# Redesigning a nanobody against an N-acetylmuramoyl-L-alanine amidase

Our target is an N-acetylmuramoyl-L-alanine amidase from Rhodospirillales, or possibly one domain of it: MQVKRNRLEGVPFDATPHVGGPITPRFIVMHYTAGGSALGSVRAIKDRGLSAHLFVERDGSIIQTVDFTTEAFHAGPSSWRGFNGLNGHSIGIEIANLGFLDKRAGDGWTRDGLGRVFTADQVVVARHRNGGPEMAWESYPEAQLRAVEAITLALRAAYPTIQEVVGHDDIAPRRKVDPGPAFPMRRFQSLGGAAGSGTLAERDLGQFEVVVRDELNLRGGPGPAFTVLAKLAPGTKLRVLREDGDWRLVDLQGDGVQDGFVHGAFLRRLGS

Our starting binder is a nanobody of 112 residues: EVQLVESGGGLVQAGGSLRLSCVASGINVKYVNMAWYRQPPGNERDWVATINGAFIRYADSVKGRFTVSRDNAKNTLYLQMNSLEPEDTATYYCWDDEHQIWGQGTLVTVSS

We number each chain sequentially, without an antibody numbering scheme. Nothing here is measured: every structure and every effect on binding is predicted.

The site is mostly loops, so let's tour it from the binder's side. In CDR1, K30 forms salt bridges with the target's acidic D102 and D112, while Y31 hydrogen bonds to both. In CDR2, A54 rests against target P133, and F55 against target G131, G132 and V177. In CDR3, D97 pairs with target R175 and K176, and H99 meets R48 on a target helix.

Each mutant is built on the best design so far, which we call the incumbent, and is compared with it.

1. Predicted binding after R57H+H99N is stronger. In CDR2, R57 hydrogen bonds to the backbone of target N130, whereas histidine lies against target R174. In CDR3, N99 keeps the contact with target R48 and adds a hydrogen bond. That bond may help, as may removing a positive charge near an arginine, but we cannot separate the two. Both changes carry forward.

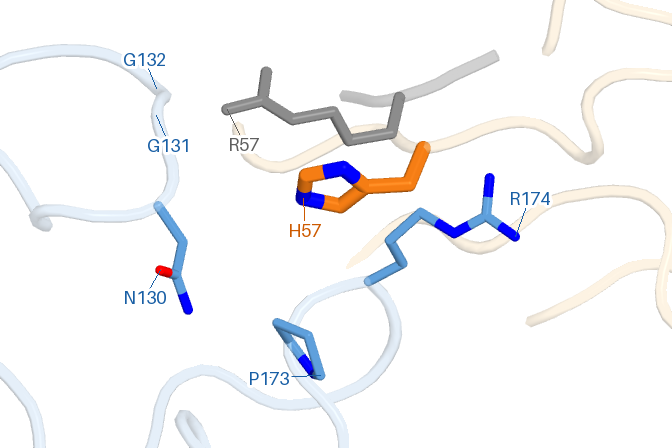
R57H, with the old side chain in gray, the new one in orange, and target residues including N130 and R174 in blue. In every panel, a dashed line is a polar contact in that particular model; the text counts only contacts that most of the models share.

2. The interface of Y31N+Q100D is likely far worse than the incumbent's. Binder Y31 hydrogen bonds to target D102 and D112 and packs against them and R111. The shorter asparagine makes no lasting contact, and neighboring K30 loses its salt bridges too. In CDR3, D100 only grazes target L50, where glutamine sits against it. Losing the CDR1 network plausibly accounts for much of the drop, though either change may contribute.

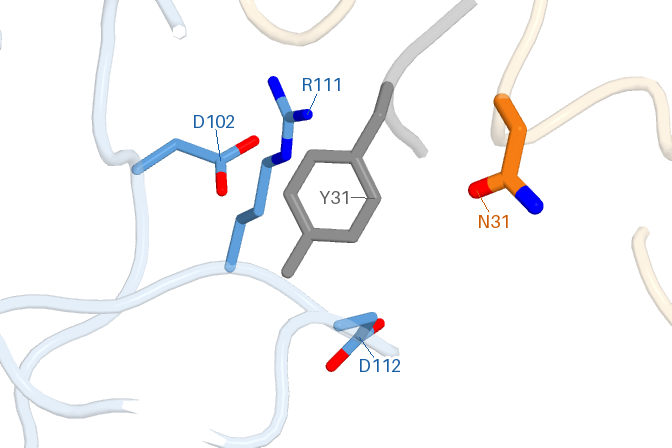
Y31N beside target D102, R111 and D112.

3. Our model suggests that E98Y+N99Y greatly hinders recognition of the target. In the incumbent, both CDR3 residues engage target R48, E98 through a salt bridge and N99 through a hydrogen bond. Two tyrosines remove a complementary charge and add bulk. The mutant cannot be placed reliably on the target, so we can reason only from what it gives up.

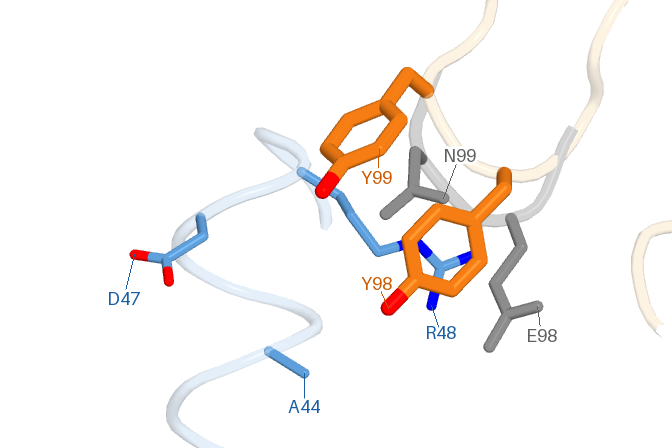
E98Y+N99Y with target A44, D47 and R48.

4. In the H57E+Y58D mutant, the modelled association is much weaker than in the incumbent. You might expect acids in CDR2 to suit target R174, yet E57 merely packs against it, as histidine does, with no salt bridge. Position 58 loses its backbone hydrogen bond to that arginine, and binder N52 and F55 both lose touch with target F100. Perhaps the loop settles differently.

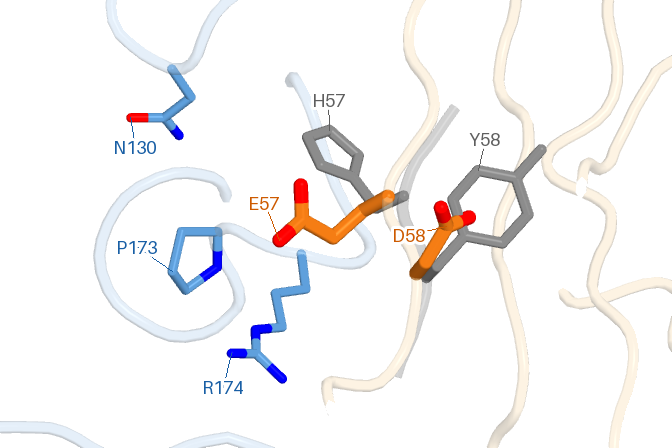
H57E+Y58D near target N130, P173 and R174.

5. Judged against the incumbent, Y31F+N52M has a far looser predicted hold. Phenylalanine keeps the ring of Y31 but lacks the hydroxyl for hydrogen bonding to target D102 and D112. In CDR2, methionine replaces a compact asparagine lying against target F100. No dependable complex emerges, so the missing hydroxyl and the longer side chain both remain suspects.

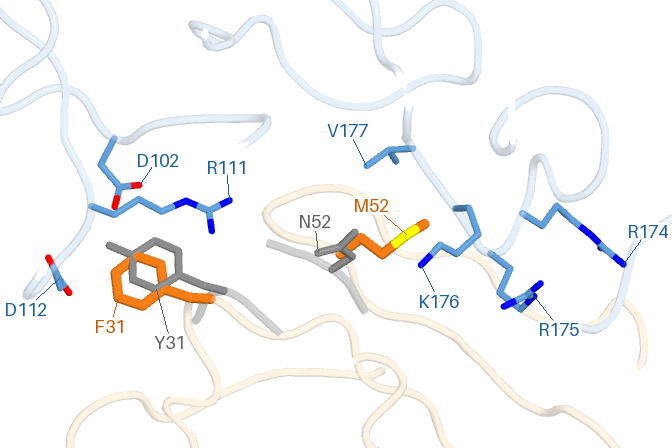
Y31F+N52M laid onto the incumbent's pose, with target residues including D102, D112, R175 and V177.

6. Relative to the incumbent, Y31T+N33R probably binds far worse. Threonine is likely too short to reproduce tyrosine's bonds to the target's acidic pair. Also in CDR1, N33 hydrogen bonds to the backbone of target R175, and arginine would bring a long, positive side chain to an already positive loop. This is inference, since the mutant's position on the target is unresolved.

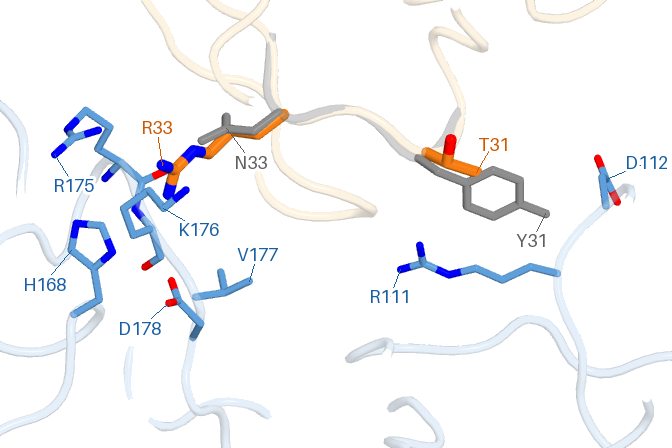
Y31T+N33R overlaid on the incumbent's pose, near target R111, D112, R175 and K176.

7. Computed binding after Y31H+Y58R is much weaker. H31 still packs against target R111 and D112 and makes a backbone hydrogen bond to R111, but tyrosine's hydrogen bonds to the two acids are gone. R58 loses the backbone bond to target R174 and finds no stable replacement. A polar ring apparently preserves only part of tyrosine's role, and charge repulsion at 58 may add to the cost.

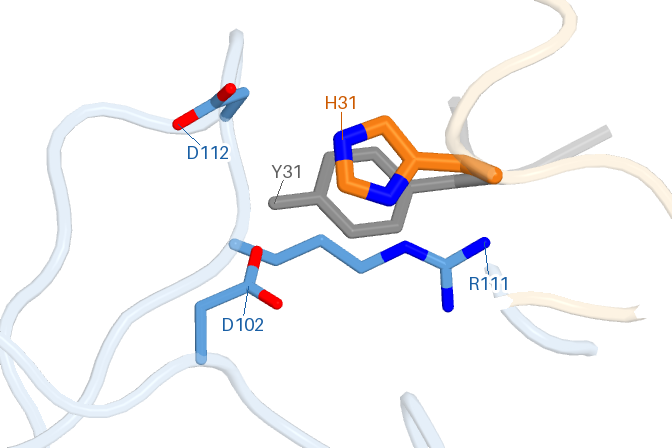
Y31H with target D102, R111 and D112.

8. For F55R+N99Y, we expect a far poorer interface than the incumbent's. Binder F55 nestles among target F100, H128, G131, G132, P133, M135, W137 and V177, a largely nonpolar patch that should be an awkward home for a charge. N99Y also replaces a hydrogen-bonding partner of target R48. We have no trustworthy bound structure to tell us which matters more.

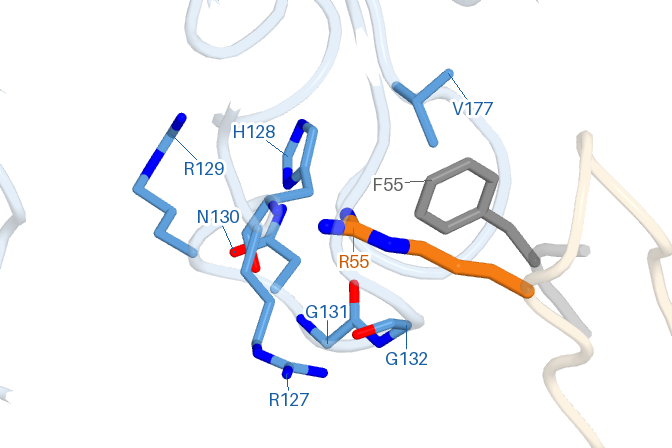
F55R placed on the incumbent's pose, beside target H128, G131, G132 and V177.

9. The model suggests that N28V+E98W strongly impairs recognition. In CDR1, N28 only brushes target D112, and valine makes no persistent contact. W98 packs against target A34 and R48 and makes a backbone hydrogen bond to R48, but gives up glutamate's salt bridge. The new contacts apparently fail to repay the cost of the pair, which could also involve the shape of CDR1.

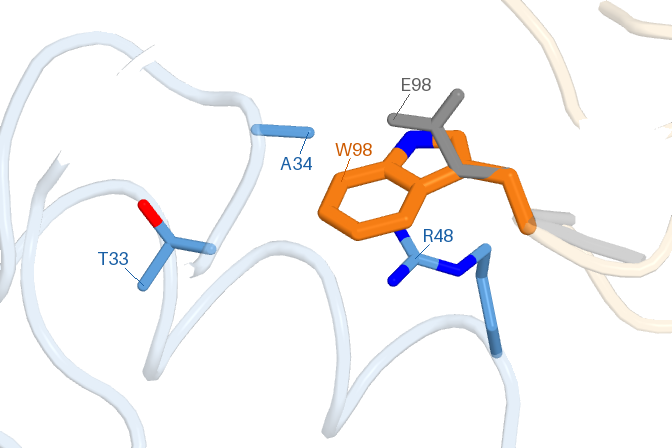
E98W near target T33, A34 and R48.

10. In the G53D+F55L mutant, attachment is predicted to be far weaker than in the incumbent. Binder G53 scarcely reaches target F100, and aspartate would add charge near that ring while restricting the CDR2 backbone. Leucine keeps position 55 hydrophobic but offers the nonpolar patch a different shape. With no reliable placement of the mutant, we cannot blame either change alone.

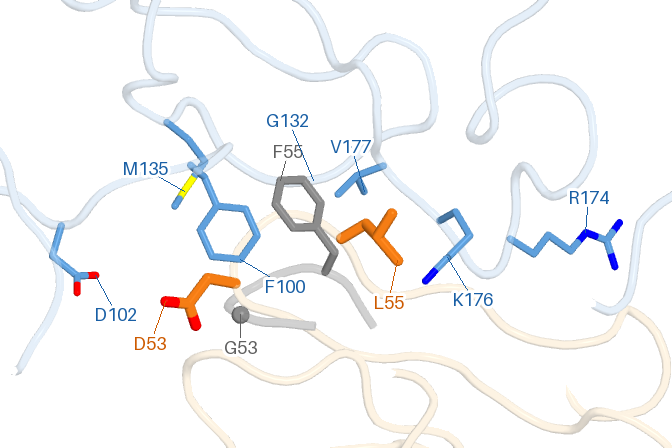
G53D+F55L with target residues including F100, G132, M135 and V177.

11. Against the incumbent, the expected grip of F55W+N99L is much looser. Tryptophan may be too large for the space F55 occupies by target G131, G132 and V177. Leucine's side chain cannot make the hydrogen bond that N99 offers target R48. Both explanations are tentative, because the bound arrangement is uncertain.

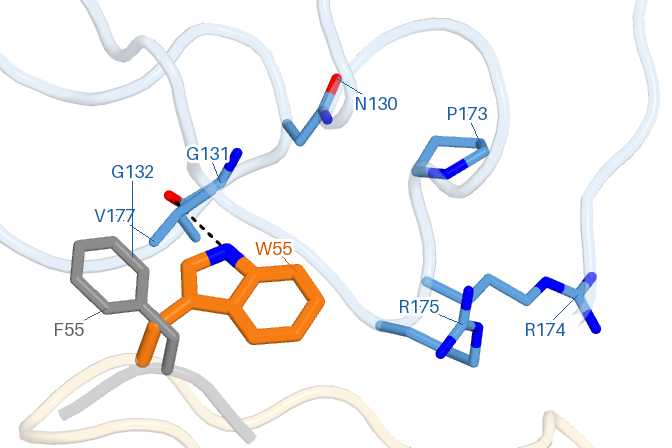
F55W beside target G131, G132, R174 and V177.

12. Compared with the incumbent, K30Y+T50Y probably binds much worse. Tyrosine cannot replace the salt bridges from binder K30 to target D102 and D112. In CDR2, the small T50 sits against target R175, where a ring might crowd the interface. The prediction settles on no convincing complex, so the new contacts are unknown.

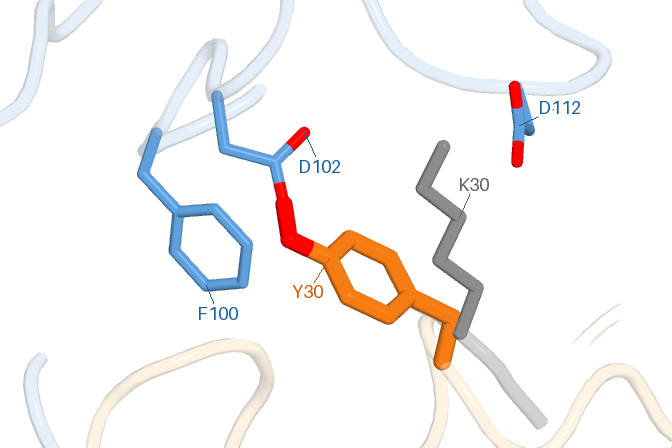
K30Y with target F100, D102 and D112.

13. Predicted binding after A54Y+F55I is stronger. Y54 keeps alanine's contact with target P133 and extends to M135. I55 retains target H128, G131, M135, W137 and V177, while giving up F100, G132 and P133. Elsewhere, binder Y31 picks up target F100, binder N52 shifts from F100 to V177, and binder H57 gains a hydrogen bond to the backbone of target N130. The two new side chains may share the nonpolar patch more comfortably, and both carry forward.

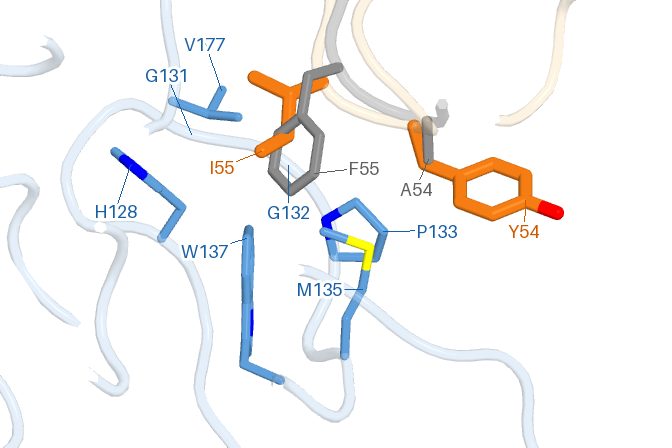
A54Y+F55I among target H128, P133, M135, W137 and V177.

14. The interface of E98D+N99H is likely better than the incumbent's. D98 keeps the backbone hydrogen bond to target R48 but loses the salt bridge. Position 99 returns to its starting histidine, trading a hydrogen bond to R48 for packing against it. These contacts do not readily explain the gain. This mutant becomes the incumbent.

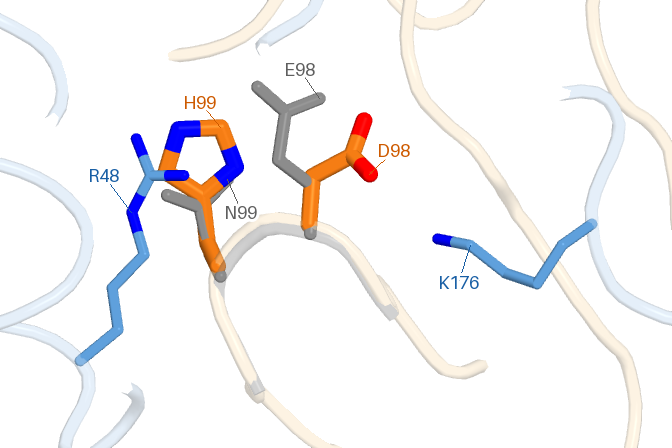
E98D+N99H near target R48 and K176.

15. Our model suggests that G53S+D98S hinders recognition. S53 packs against target F100 and M135, where glycine hardly meets F100, but binder Y54 loses its own contact with M135. S98 preserves the backbone bond to target R48 while dropping a negative charge. Competition within CDR2 or weaker attraction to a basic surface could be responsible. The incumbent stays.

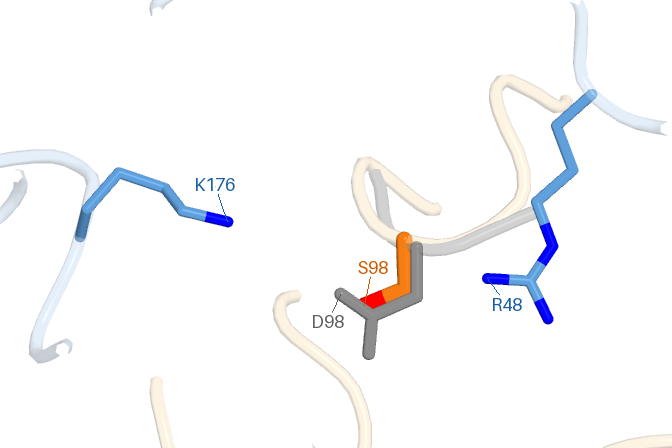
D98S beside target R48 and K176.

The best design overall is therefore mutant 14, which differs from the start by A54Y+F55I+R57H+E98D. It is predicted to bind far better than the starting nanobody, and its interface is modelled with confidence.

Here is its sequence: EVQLVESGGGLVQAGGSLRLSCVASGINVKYVNMAWYRQPPGNERDWVATINGYIIHYADSVKGRFTVSRDNAKNTLYLQMNSLEPEDTATYYCWDDDHQIWGQGTLVTVSS

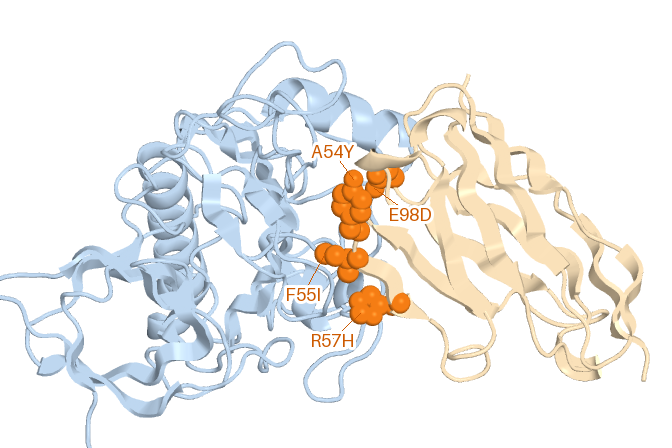
The whole final complex, with the target in pale blue, the binder in pale orange, and side chains that differ from the start as orange spheres.

So what does this target want from a binder? Our changes all come in pairs, so lessons about single positions are inferences. In CDR1, the predictions favor a positive K30 and a hydrogen-bonding aromatic Y31 facing target D102 and D112. They also favor compact polar residues, binder N33, T50 and N52, around target R175.

In CDR2, they favor glycine at 53, then tyrosine and isoleucine together on the nonpolar patch around target M135, with H57 touching target N130 and R174. Framework W47 and D60 also engage R174, through packing and a salt bridge respectively. In CDR3, the favored arrangement has an acid at 97 for target R175 and K176, D98 and H99 at target R48, and Q100 against target L50.

The predictions argue against replacing binder K30 or Y31, putting a charged residue at 55 or 58, or adding a side chain at 53. They also discourage bulky side chains at 33 and 50, and large aromatics at 98 or 99. At 55, hydrophobicity is no guarantee, since the pairs containing leucine and tryptophan both fare badly, so choose that residue together with its neighbors.